# Reshaping a nanobody against a cold shock domain protein

The target is a cold shock domain-containing protein from a Caldilineaceae bacterium, possibly just one domain of it.

Target sequence: MSKPKLQDQTLFCSRCGISFVWSVQEQDADGAAEGNTTPRFCPGCRYLLPGENRERGLVKWYNVRKRYGFITRAEGADLFVHGSALSKASRLHPGDLVEFDVEADPRGPTARSVKILVQADKSVT

Starting nanobody: EVQLVESGGGLVQAGGSLRLSCVASGISIGDSPNAWYRQPPGNERDWVATIVEEVTAYADSVKGRFTVSRDNAKNTLYLQMNSLEPEDTATYYCWDDDAEIWGQGTLVTVSS

Here is the predicted structure of the unmutated complex.
């Protein structure tokens, strides 16, 4: 069976409600993957959403010397984080936007596999 | 010998308050992450609160009602529990991360 010709589509973001265009080029890139071809979120919200099975939060506090800190989330308890959950070159600062997994740990719920998505502006020094 | 010993548990009516203590011996708790856990009857231990240096975090179920603190001069971790509910009934345990030890627990019973 030949596939129908594609046209730009207007979709609505499930998160913020804004309309956005799902272009033919984007549909071609997505179109072979049946279960996940229609985007649910606008481009802006896509940057704010975590990867599959991940959460996002803001760094509340981080002690660089001891490599401990906390991450606050929109929902759920603040998470403990240790520097071992980061790449070696990374350090956290208050206000950083991060993405992570959550695991149980004797220190409380703990962030793992932490990725910094947006660094806080540190223009005050 | 390295030990943590909890105390201050007891029977209290709903809406009441208790302060739990966890006294450390053989170690200093000053720079260690410390936590409170609780084990309701017939259930697994649940995280309650953590303190690292002077920064605290709480489980959603206790936020605003419980306060964790410590007094390094007394080598003691505290849990102030206010506005207690029957669902807070549990054995409460303290944890010291550097020593990787639990206390023996203190029972809190909240009656309706």
């Amino acid at each position: 069976m030949s596939k129908p010709k594609l046209q730009d589509q207007t979709l609505f973001c499930s998160r913020c409600g804004i309309s956005f265009v799902w272009s033919v080029q984007e549909q071609d890139a997505d179109g072979a993957a049946e279960g996940n071809t229609t985007p649910r979120f606008c481009p802006g919200c896509r940057y704010l959403l975590p990867g599959e099975n991940r959460e996002r939060g803001l760094v509340k506090w981080y002690n660089v010397r001891k490599r401990y800190g906390f991450i606050t989330r929109a929902e759920g308890a603040d998470l403990f984080v240790h520097g071992s959950a980061l790449s070696k070159a990374s350090r956290l600062h208050p206000g950083d936007l991060v993405e992570f997994d959550v695991e149980a740990d004797p220190r409380g719920p703990t962030a793992r596999s932490v990725k910094i998505l947006v660094q806080a502006d540190k223009s005050v020094t | 010998e390295v030990q943590l010993v909890e105390s201050g548990g007891g029977l209290v009516q709903a809406g009441g308050s208790l302060r739990l203590s966890c006294v450390a011996s053989g170690i200093s708790i000053g720079d260690s992450p410390n936590a409170w856990y609780r084990q309701p009857p017939g259930n697994e231990r649940d995280w309650v609160a953590t303190i690292v240096e002077e920064v605290t975090a709480y489980a959603d179920s206790v936020k605003g009602r419980f306060t964790v603190s410590r007094d390094n001069a007394k080598n003691t971790l505290y849990l102030q529990m206010n506005s207690l509910e029957p669902e807070d009934t549990a054995t409460y345990y303290c944890w010291d991360d550097d020593a990787e030890i639990w206390g023996q627990g203190t029972l809190v019973t909240v009656s309706s």

The target's site combines strand residues, including the aromatic Trp61, Tyr68, Phe70 and Phe80, with loops carrying Lys66, Gly76 to Asp78 and Asp105 to Gly108. Numbering is sequential along each chain, without an antibody scheme.

Every outcome here is computed from a predicted structure, and nothing is measured. Each trial makes one swap in the reference, the best design so far, initially the starting nanobody.

## Asp31→Tyr

What does a ring do in place of this CDR1 acid? The modelled interface deteriorates sharply. Asp31 packs against the target's Lys66 and forms a salt bridge with it, which neutral tyrosine cannot do. The variant has no reliable pose, so blaming the lost charge is an inference.

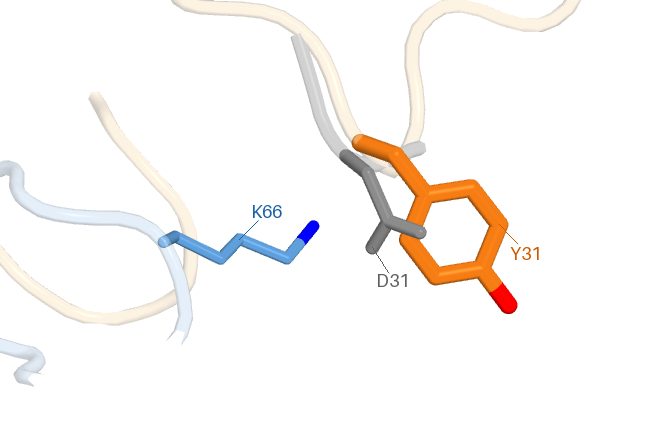
Asp31→Tyr laid onto the reference pose near Lys66, with the old side chain gray, the new one orange and target residues blue. These views use one predicted model apiece and draw its polar contacts as dashes; the text counts only contacts that most of the models share.

## Thr56→His

How does histidine fare at this CDR2 position? It is predicted to be very harmful. Thr56 only grazes the target's Lys60 and Asp78, and the variant finds no dependable placement. Such slight contacts do not explain the loss.

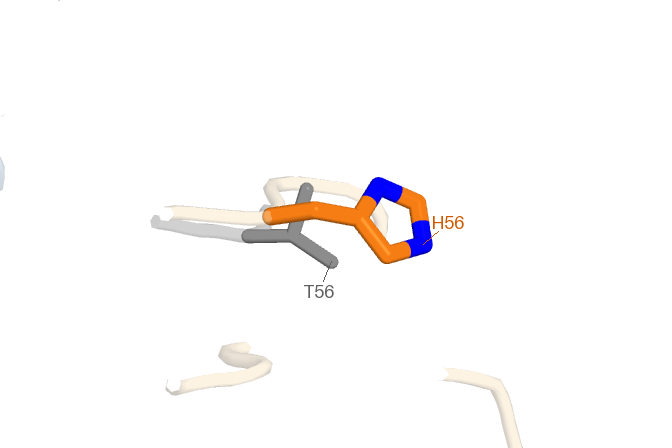
Thr56→His, with no target residue close enough to draw.

## Trp95→Met

Can methionine stand in for this CDR3 tryptophan? The modelled interaction gets much weaker. Trp95 rests against the target's Pro106, and the variant's pose is uncertain. Proline stacks well on aromatic faces, which a flexible methionine probably cannot imitate.

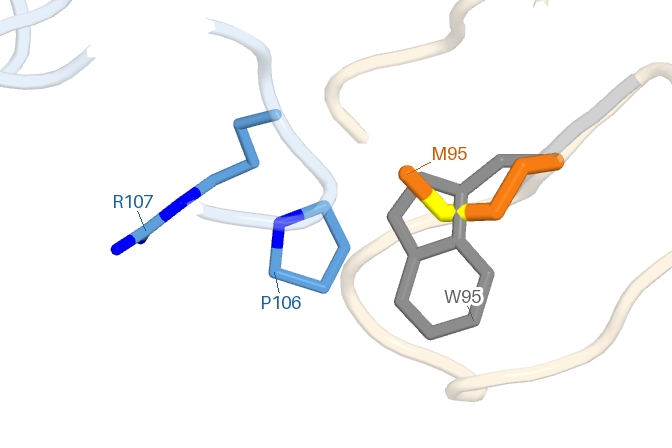
Trp95→Met laid onto the reference pose near Pro106 and Arg107.

## Glu53→Ser

What follows from putting serine here in CDR2? The modelled interface plainly deteriorates. Glu53 lies against the target's Trp61 and hydrogen-bonds to its Asn63. The variant cannot be placed with confidence, but serine may be too short to do both jobs.

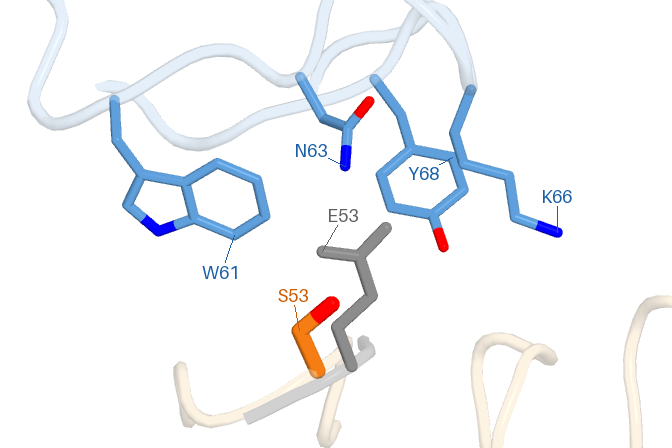
Glu53→Ser with Trp61, Asn63, Lys66 and Tyr68.

## Glu53→Ile

And isoleucine at the same position? It is predicted to be very harmful, again without a trustworthy pose. It might cover the target's Trp61, but its side chain cannot hydrogen-bond to Asn63. Serine's milder penalty suggests that polarity matters here.

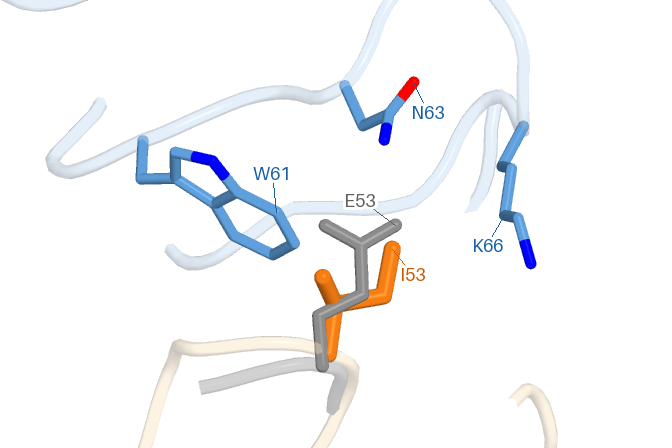
Glu53→Ile laid onto the reference pose near Trp61, Asn63 and Lys66.

## Asp97→Phe

How does CDR3 respond to trading an acid for a ring? The modelled interaction becomes far weaker, and no convincing pose emerges. Asp97 sits near the target's like-charged Asp105, but also packs and forms a salt bridge with its Arg107. That attraction seems to outweigh the repulsion, though phenylalanine's bulk could also be responsible.

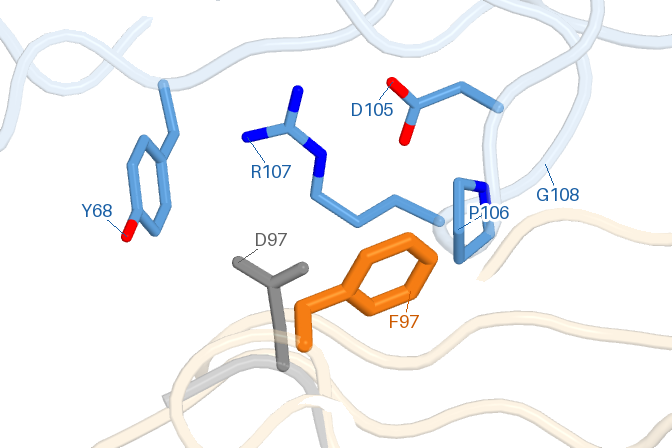
Asp97→Phe laid onto the reference pose near Tyr68 and Asp105 to Gly108.

## Tyr58→Arg

What does a positive charge do here in CDR2? It is predicted to be harmless but brings no gain, so the reference stays. Both side chains merely brush the target's Ala77. Elsewhere, the nanobody's Asp31 loses its salt bridge to Lys66 and its Asp60 stops packing on Gly76, suggesting that neither contact is indispensable.

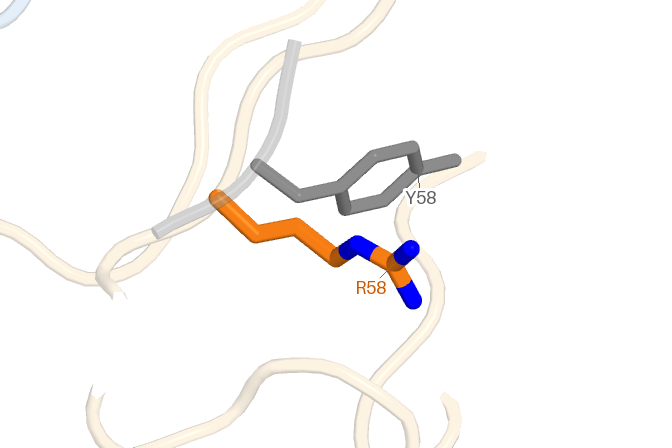
Tyr58→Arg, with no target residue close enough to draw.

## Pro33→Thr

What happens when threonine replaces this CDR1 proline? The modelled interface deteriorates badly, leaving the pose unresolved. Pro33 packs against the target's Tyr68 and Arg107. Its ring offers a nonpolar surface and restrains the backbone, and threonine may sacrifice both.

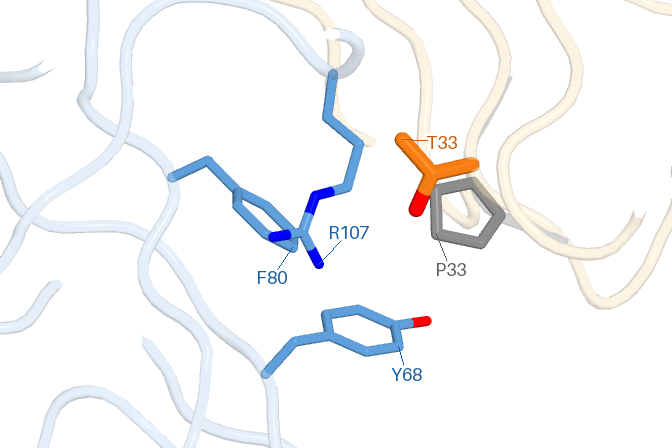
Pro33→Thr with Tyr68, Phe80 and Arg107.

## Ala59→Leu

How does a larger nonpolar residue fare at this CDR2 position? The swap is predicted to be very harmful. Ala59 makes only glancing contact with the target's Ala77, and the variant has no settled pose. Crowding is possible, but the contacts do not establish a cause.

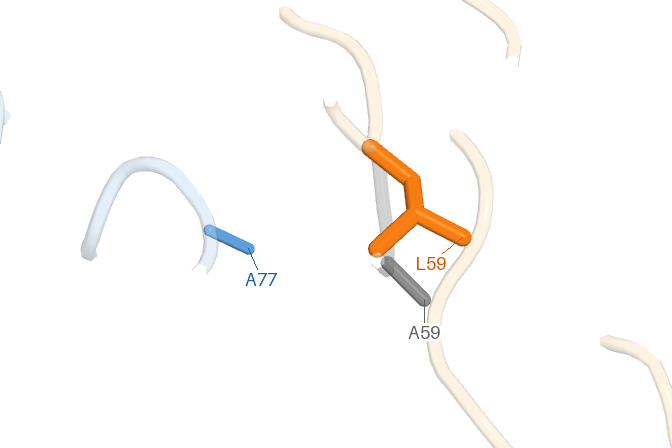
Ala59→Leu beside Ala77.

## Val52→Leu

What does one extra carbon do here in CDR2? The modelled interaction weakens greatly. Val52 nestles among the target's Trp61, Tyr68, Phe70 and Phe80. Leucine is also hydrophobic yet yields no reliable pose, so shape probably matters within this aromatic cluster.

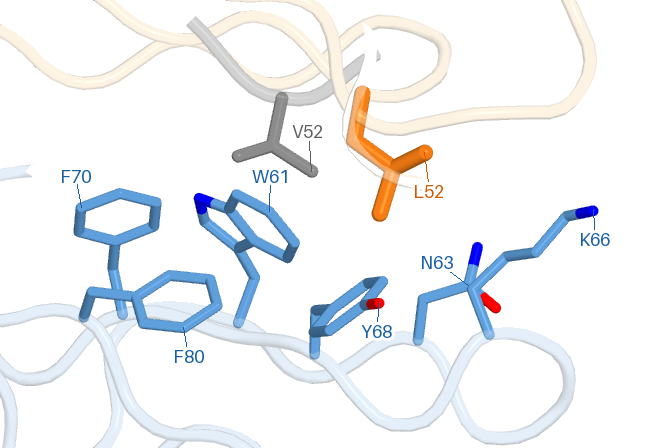
Val52→Leu with Trp61, Asn63, Lys66, Tyr68, Phe70 and Phe80.

## Val55→Tyr

What does a ring do in place of this CDR2 valine? The modelled interface improves greatly, and the variant becomes the reference. Tyr55 packs on the target's Trp61 and Phe70, just as valine does, but its broad ring plausibly covers them more fully. The nanobody's Glu53 also gains a hydrogen bond to the target's Tyr68, which may contribute.

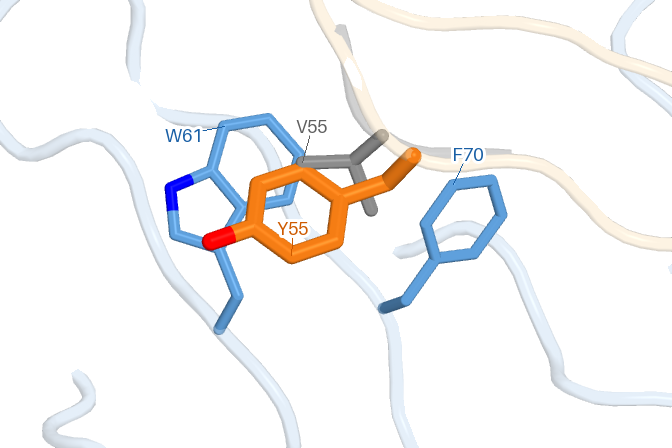
Val55→Tyr with Trp61 and Phe70.

## Glu53→Asp

With Tyr55 in place, how does a shorter acid perform? The modelled interaction gets plainly weaker. Asp53 keeps the packing on the target's Trp61 and the hydrogen bond to Asn63, and gains a salt bridge with Lys66, but loses the bond to Tyr68. Taken with serine and isoleucine, this suggests that the position needs reach as well as polarity.

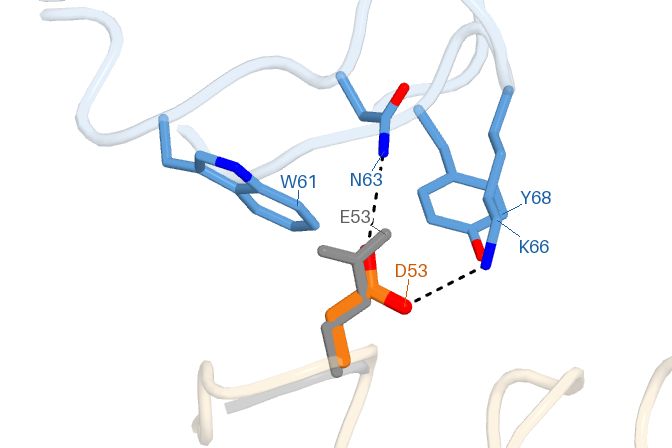
Glu53→Asp with Trp61, Asn63, Lys66 and Tyr68.

## Val52→Ala

What comes of trimming this valine to alanine? The swap is predicted to be very harmful. Ala52 still touches the target's Trp61, Tyr68 and Phe70 but no longer reaches Phe80, and the nanobody's Glu53 loses its bond to Tyr68. With both larger and smaller residues faring poorly, valine appears to match the space.

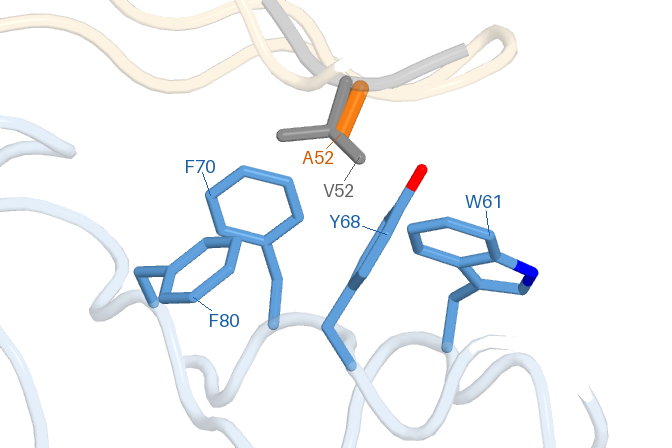
Val52→Ala with Trp61, Tyr68, Phe70 and Phe80.

## Asp31→Val

How does a compact nonpolar residue do at position 31? The modelled interface deteriorates severely. In the current reference, Asp31 only skims the target's Lys66 and Tyr68, and Val31 keeps no lasting contact. So small a change in contacts hardly accounts for the penalty.

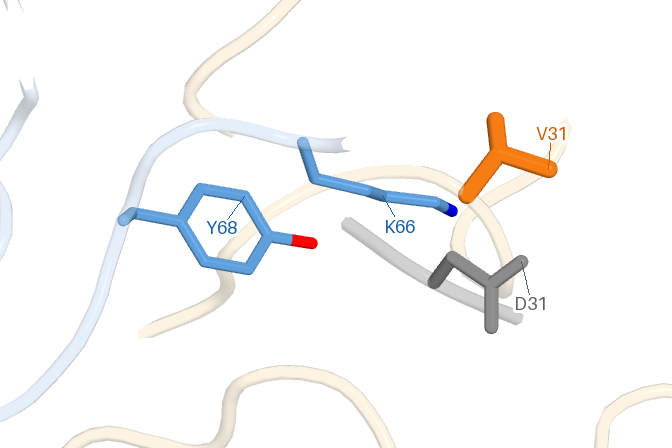
Asp31→Val near Lys66 and Tyr68.

## Asp31→Met

And a longer, flexible side chain there? The modelled interaction is much weaker. Met31 brushes the target's Lys66 and Tyr68 as aspartate does, while the nanobody's Glu53 loses its bond to Tyr68. Tyrosine, valine and methionine all remove a negative charge near Lys66, so aspartate may help through general attraction or by shaping CDR1, even without a steady salt bridge.

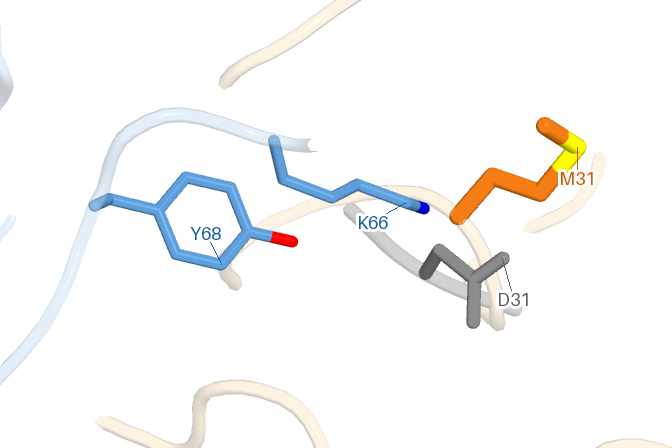
Asp31→Met near Lys66 and Tyr68.

## Ala57→Ser

What does adding a hydroxyl do here in CDR2? It is predicted to be plainly helpful, and the swap joins Tyr55 in the reference. Ser57 keeps alanine's packing on the target's Phe70, adds packing on Asp78 and hydrogen-bonds to that residue's backbone. Serine seems small enough to fit while reaching a polar partner that a methyl group cannot use.

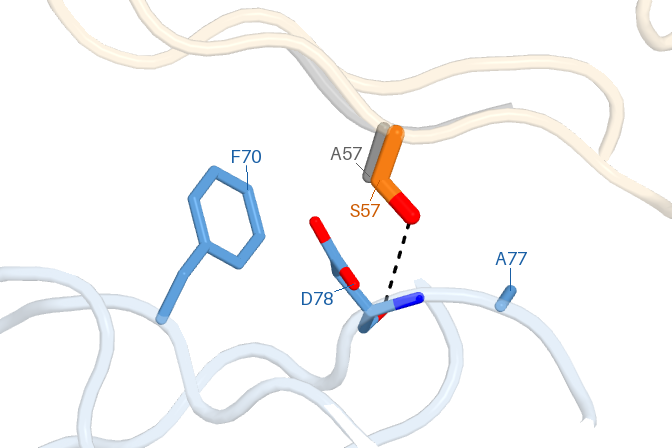
Ala57→Ser with Phe70, Ala77 and Asp78.

## The resulting design

The best design carries Val55→Tyr and Ala57→Ser. Its modelled interaction is far stronger than the starting nanobody's, although the predicted interface is only moderately confident.

Final nanobody: EVQLVESGGGLVQAGGSLRLSCVASGISIGDSPNAWYRQPPGNERDWVATIVEEYTSYADSVKGRFTVSRDNAKNTLYLQMNSLEPEDTATYYCWDDDAEIWGQGTLVTVSS

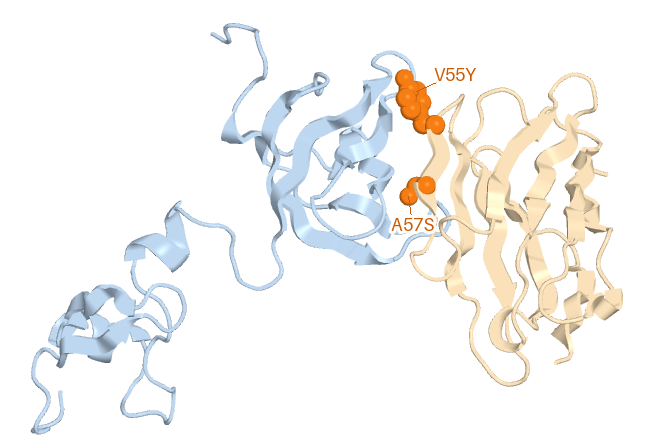
The whole final complex, with the target pale blue, the binder pale orange and side chains that differ from the start as orange spheres.

## What this target wants

The predictions favor a close fit of CDR2 to the target's aromatic strands. That means valine at binder position 52 among the rings, tyrosine at 55 over Trp61 and Phe70, and a small hydroxyl at 57 for the Asp78 backbone. Position 53 does best with glutamate, which spans Trp61 and Asn63. Its bond to Tyr68 is absent from the final model, so it appears optional.

Around this core, the models favor the binder's Asp31 near Lys66, Pro33 against Tyr68, Trp95 on Pro106 and Asp97 paired with Arg107. The binder's Tyr37 and Thr50 hydrogen-bond to the backbone of the target's Asp105 to Arg107 stretch, and its Trp47 packs on Ala77, Gly108 and Pro109, but these positions remain untested.

The predictions argue against resizing Val52, shortening Glu53 or making it nonpolar, putting hydrophobic residues in place of Asp31 or Asp97, and giving up the rings of Pro33 or Trp95. Light contact is no guarantee of freedom either: position 58 tolerates arginine, but bulkier residues at 56 and 59 are predicted to be very harmful.